Substitutions in a minibinder against a deazaflavin-dependent oxidoreductase

The target was a nitroreductase family deazaflavin-dependent oxidoreductase from Micrococcales: MRGAKLCARRVSPIAWNVCSSEIASTGVNNDVIEALHRSQIIDLTTTGRRSGLPRRIEIFLHYEDGVLFITGMPRRDRTRDWIRNITADPHVIVHLKQGIEVDIPARARVITDPHEARPLIEAAARRWRRDDVEEMIAHSPLIVLTVAPSPPA

The starting design was a helical minibinder of 66 residues: QSSDEEFMEVEAKQMLREIAADPNDKKFIKEVRKYYKKDPIFRRIAKKLGKKDPELLAVVEFYFIQ

The site combined a strand surface (target I41, E58, I59 and F60), a helix carrying R127 and W128, and an arginine-rich loop running from G72 to R80. The binder's first helix reached all of these, while its second and third helices met the loop. Nothing was measured; all structures and outcomes here are computed predictions. Each variant was made from the best design so far, called the template.

The first variant carried E18D, in binder helix 1, where the glutamate formed a salt bridge with target R75. It was predicted to grip the target about as tightly as the template, and was not kept. The aspartate still paired with R75, so a shorter acid apparently sufficed for that contact.

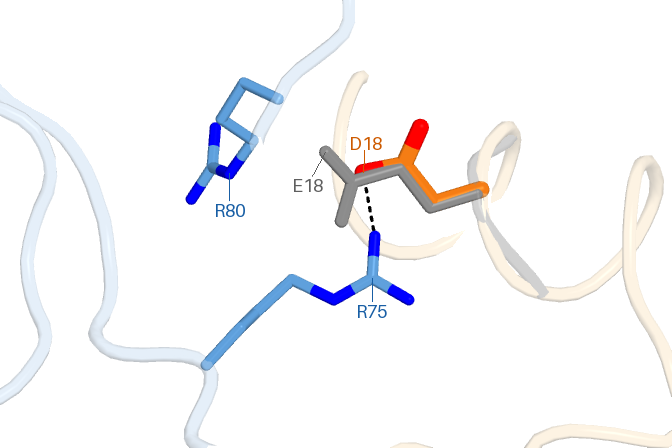
E18D near target R75 and R80, with the old binder overlaid on the new pose, the old side chain gray, the new one orange and target residues blue. The close-ups each come from a single predicted structure, whose polar contacts are dashed; the text counts only contacts that most of the models share.

F7N replaced a helix 1 ring that lay against target F60, R127 and W128. Predicted affinity was severely compromised. The variant could not be placed reliably, but a small polar amide is probably a poor substitute for a phenyl ring among aromatic neighbours.

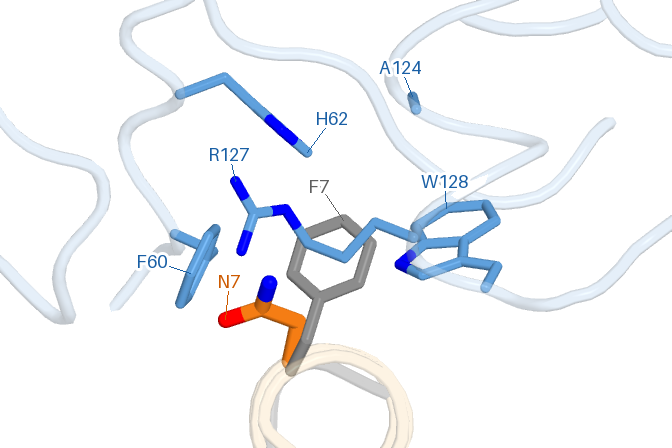
F7N overlaid on the earlier pose, with target F60, H62, A124, R127 and W128.

Next came D4R, E31D and F42N, one in each helix. Binder D4 had rested on target R127, E31 had grazed P74 and R76, and F42 had leaned on M73. Against the template, the combination was a likely tie on predicted binding, and it was set aside. R4 lay against W128 and hydrogen bonded to its backbone, D31 sat near the like charge of target D77, and N42 made no lasting contact. Gains and losses may have cancelled, or each may have mattered little.

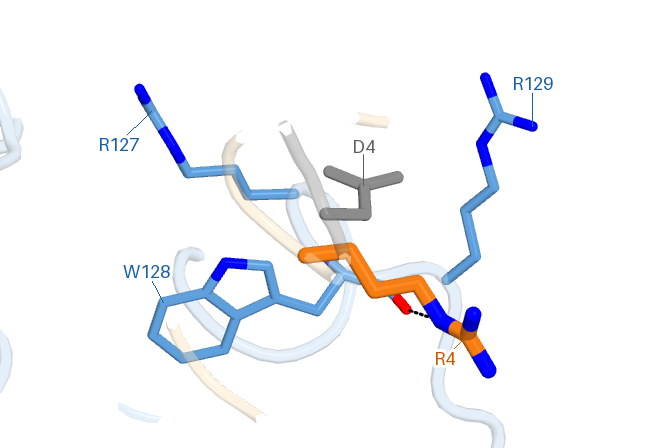
D4R with target R127, W128 and R129.

K13N changed the helix 1 lysine that formed a salt bridge with target E58. The computed verdict was reduced binding. No dependable pose emerged, though a short, neutral asparagine would be unable to preserve the charge pair.

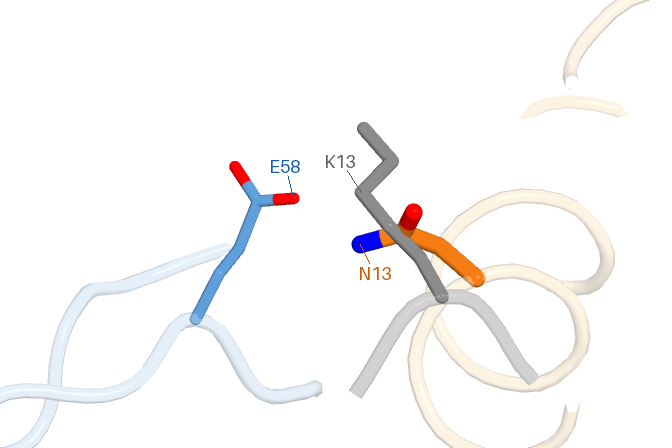
K13N beside target E58.

Y35Q altered a helix 2 tyrosine that covered target M73 and P74 and hydrogen bonded to the P74 backbone. Modelled binding was essentially unaffected, and the template stayed. Q35 only brushed M73, W128 and R130, while binder Q14 gained a hydrogen bond to the backbone of target E58. Either the tyrosine contributed little or the new bond made up for it.

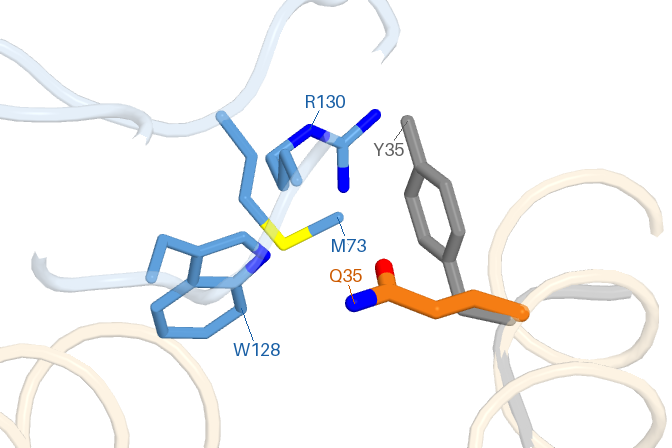
Y35Q with target M73, W128 and R130, the old binder overlaid on the new pose.

M15I, E31V and D39Y were made together. Binder M15, in helix 1, had contacted target M73, E31 had skimmed P74 and R76, and the loop residue D39 had paired with R130. If tested, this variant would be expected to fall far behind the template. Its placement was uncertain. Losing the salt bridge or putting beta-branched residues into helices could have hurt, but the effects could not be separated.

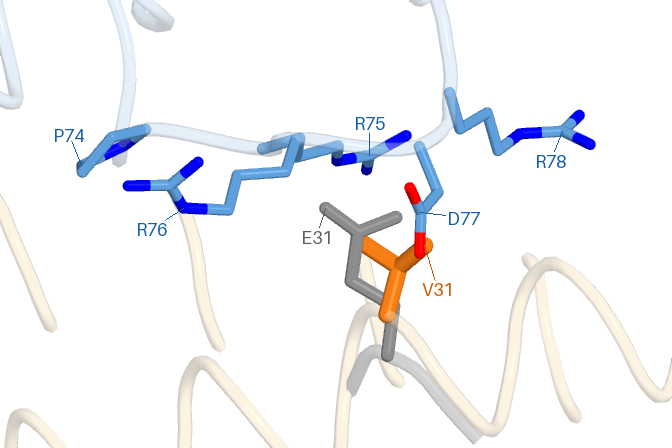
E31V overlaid on the earlier pose, with target residues P74 through R78.

E11D shortened a helix 1 glutamate that fitted against target G72 and M73, hydrogen bonded to the M73 backbone and formed a salt bridge with R80. The binder was predicted to hold on more loosely than the template. There was no trustworthy pose to inspect, but since the charge was conserved, reach was probably what mattered.

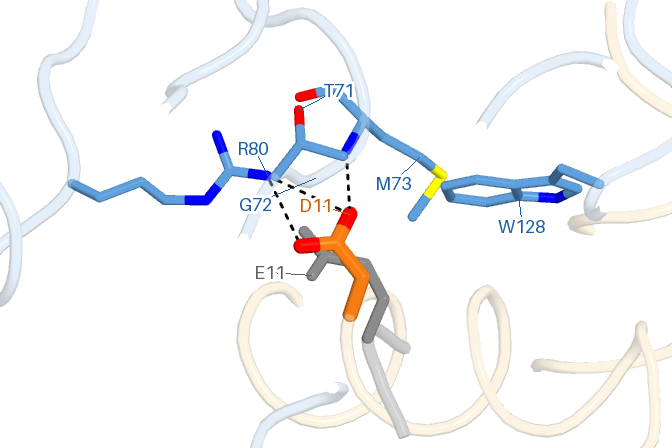
E11D among target T71, G72, M73, R80 and W128.

K13F returned to the lysine paired with target E58. Computed affinity was compromised, and the binding geometry was left unresolved. A large hydrophobic ring had now fared like a small amide, which pointed to the missing positive charge as the common cause.

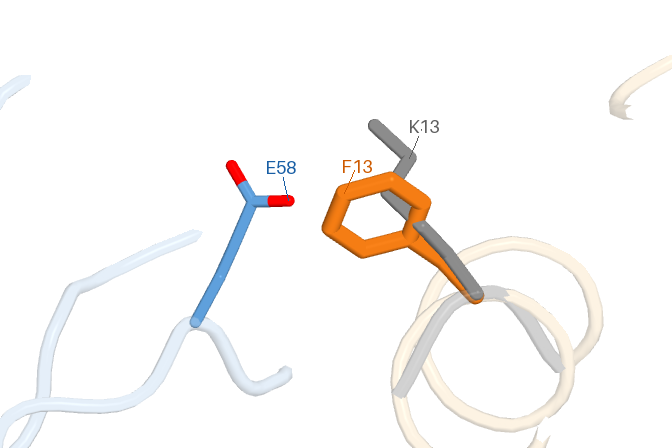
K13F overlaid on the earlier pose, beside target E58.

D25Y, E31Y and F42L changed a binder loop aspartate paired with target R78, the glutamate at the fringe of P74 and R76, and the ring on M73. The set lost heavily to the template on predicted binding and gave no reliable pose. Removing acids beside an arginine-rich loop was a plausible cause, although the added tyrosine bulk or the leucine could also have contributed.

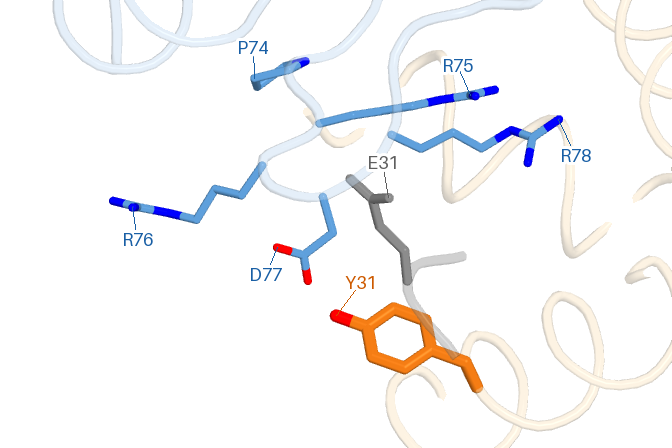
E31Y overlaid on the earlier pose, with target residues P74 through R78.

I45V trimmed a helix 3 residue that had no persistent contact with the target. The verdict was improved predicted binding, and this variant became the template. V45 made no stable contact either, but binder F7 now also touched target G72. A small adjustment in helix packing might have been responsible; the contacts alone did not establish a cause.

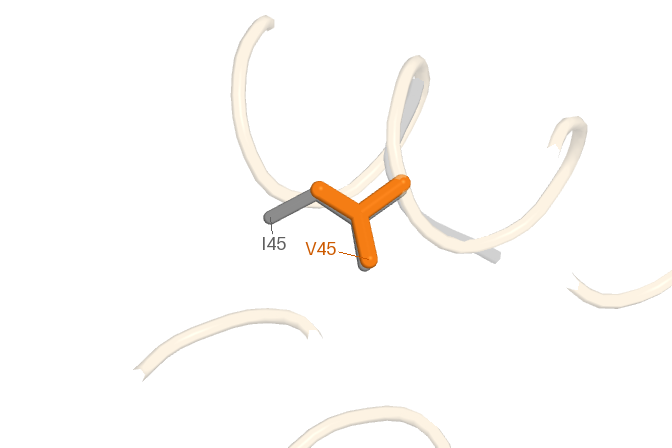
I45V, with no target residue near enough to be drawn.

On the V45 template, K13R, E18D and K27Q were combined. Binder K13 had paired with target E58 and E18 with R75, while K27 in helix 2 had just reached D77. Modelled binding suffered badly, and no convincing pose was found. The first two substitutions conserved charge and the third altered a marginal contact, so the old interactions offered no obvious culprit.

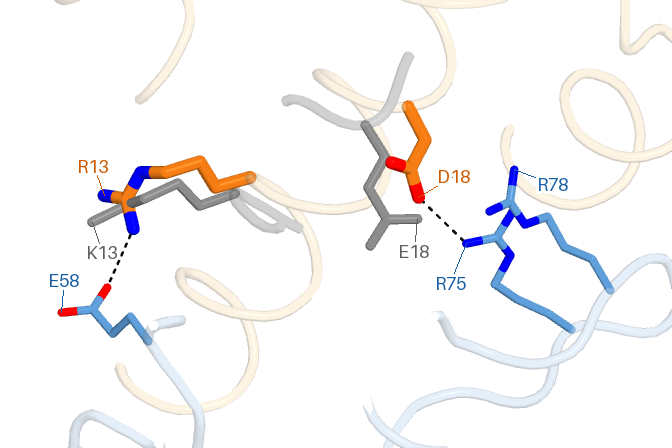
E18D and K13R with target E58, R75 and R78.

V10I, E11R and E18Q all fell in helix 1. V10 had sat on target I41, E58 and I59, E11 had engaged G72, M73 and R80, and E18 had paired with R75. In a test, this variant would be expected to trail the template by a wide margin. Its contacts could not be assigned. An arginine facing R80 suggested repulsion, though neutralizing E18 or enlarging V10 may have shared the blame.

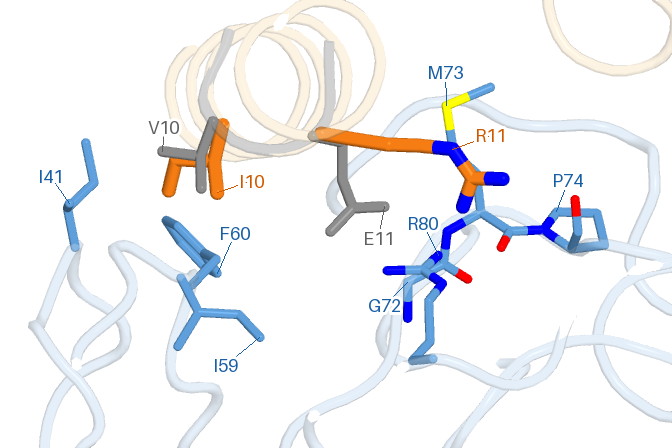
E11R and V10I overlaid on the earlier pose, with target residues including I41, I59, M73 and R80.

M15H replaced the methionine lying against target M73. The predicted grip was far looser than the template's, with no well-defined pose. In this background, a rigid, more polar ring may have been unable to reproduce the fit of a flexible methionine.

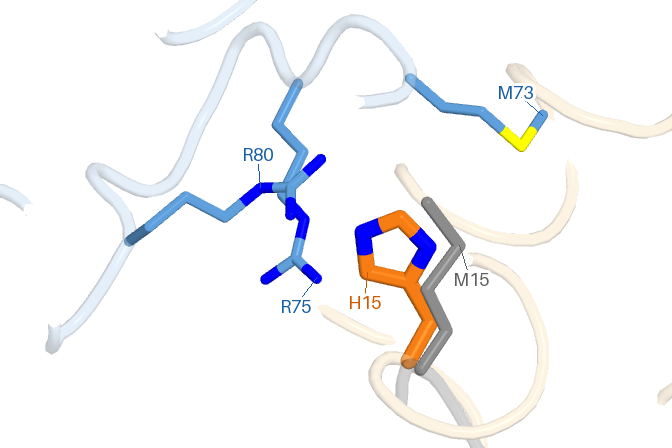
M15H overlaid on the earlier pose, with target M73, R75 and R80.

K13R was then made alone, at the lysine bridging to target E58. Predicted affinity improved, and R13 joined V45 in the template. The arginine kept the salt bridge, perhaps with better reach or geometry from its broad guanidinium group. That fitted the losses with uncharged asparagine and phenylalanine, and implied that the earlier triple containing K13R had suffered from its other substitutions or from their combination.

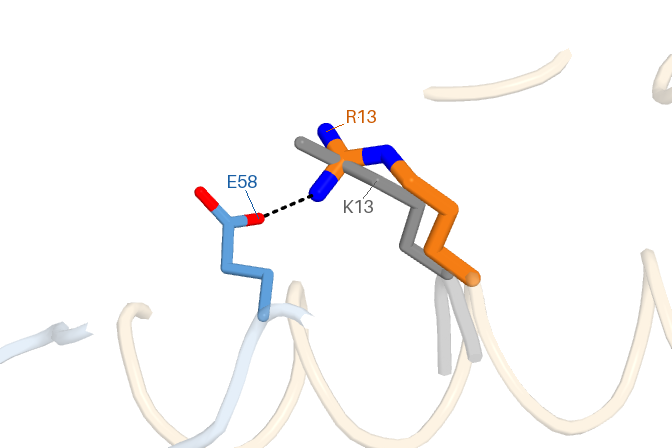
K13R beside target E58.

S3L changed a serine at the start of helix 1 that had no regular target partner. Against the template, it lost on predicted binding, even though the leucine settled against target F60 and R127. The added contacts did not explain the result.

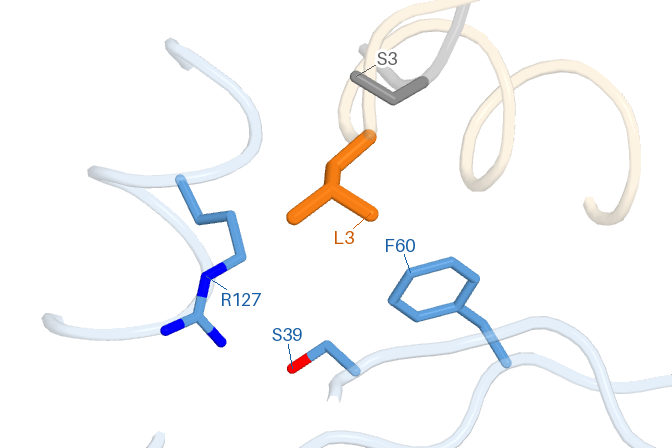
S3L with target S39, F60 and R127.

E18D was made again on the current template, in which E18 formed salt bridges with both target R75 and R78. The computed verdict was greatly reduced binding. D18 scarcely reached R75 and no longer paired with R78. The shorter acid had sufficed in the starting design, but apparently could not serve an arrangement in which the glutamate spanned both arginines.

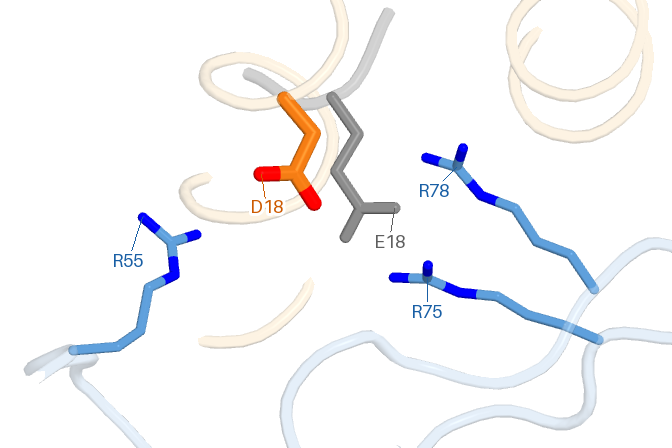
E18D with target R55, R75 and R78.

S3L, E6Q and M15H were combined in helix 1. In the template, S3 had no consistent contact, E6 lay on target I41 and F60, and M15 touched M73 and R75. Predicted binding improved, and all three were kept. L3 rested on F60 and R127, Q6 retained the glutamate's packing, and H15 kept the methionine's contacts while adding a hydrogen bond to R75. Binder Q14 also gained a hydrogen bond to target R80. S3L alone had hurt this template, M15H had hurt an earlier one, and E6Q was never isolated, so no single substitution could take the credit. The histidine may have needed a setting that brought R75 within reach.

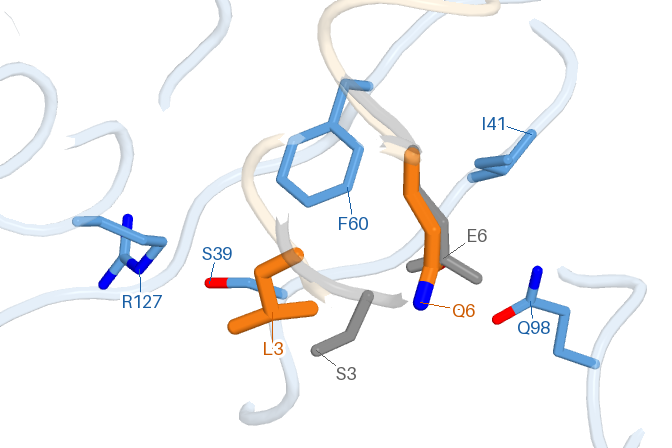
E6Q and S3L with target S39, I41, F60, Q98 and R127.

That variant was the best overall. It carried S3L, E6Q, K13R, M15H and I45V, had a confidently modelled interface, and was predicted to bind far better than the starting design.

Its sequence was: QSLDEQFMEVEARQHLREIAADPNDKKFIKEVRKYYKKDPIFRRVAKKLGKKDPELLAVVEFYFIQ

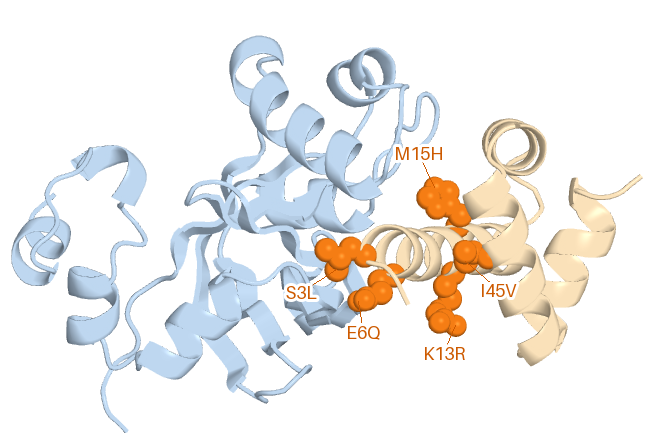
The final complex, with the target pale blue, the binder pale orange and side chains that differ from the start as orange spheres.

Taken together, the predictions favored a first helix that laid hydrophobic side chains on the target's strands and aromatic residues, with acids facing the arginine-rich loop. Binder F7 appeared to need its large nonpolar ring against target F60 and W128, while V10, never varied alone, covered I41 and I59. Full-length glutamates were preferred at position 11, for the M73 backbone and R80, and at position 18 once it engaged both R75 and R78. Position 13 favored a positive charge, best as arginine, although its bridge to target E58 was not among the final design's contacts. Binder D22 and D25 paired with target R78, and D39 with R130.

The predictions argued against shortening those glutamates, putting a small polar residue at position 7 or removing the charge at 13. Combinations that stripped acids facing the target's arginines also fared badly. Binder Y35 and F42 seemed more forgiving despite touching target M73, and valine was preferred to isoleucine at position 45, outside the interface. L3, Q6 and H15 were favored as a set, and should not be assumed to help separately.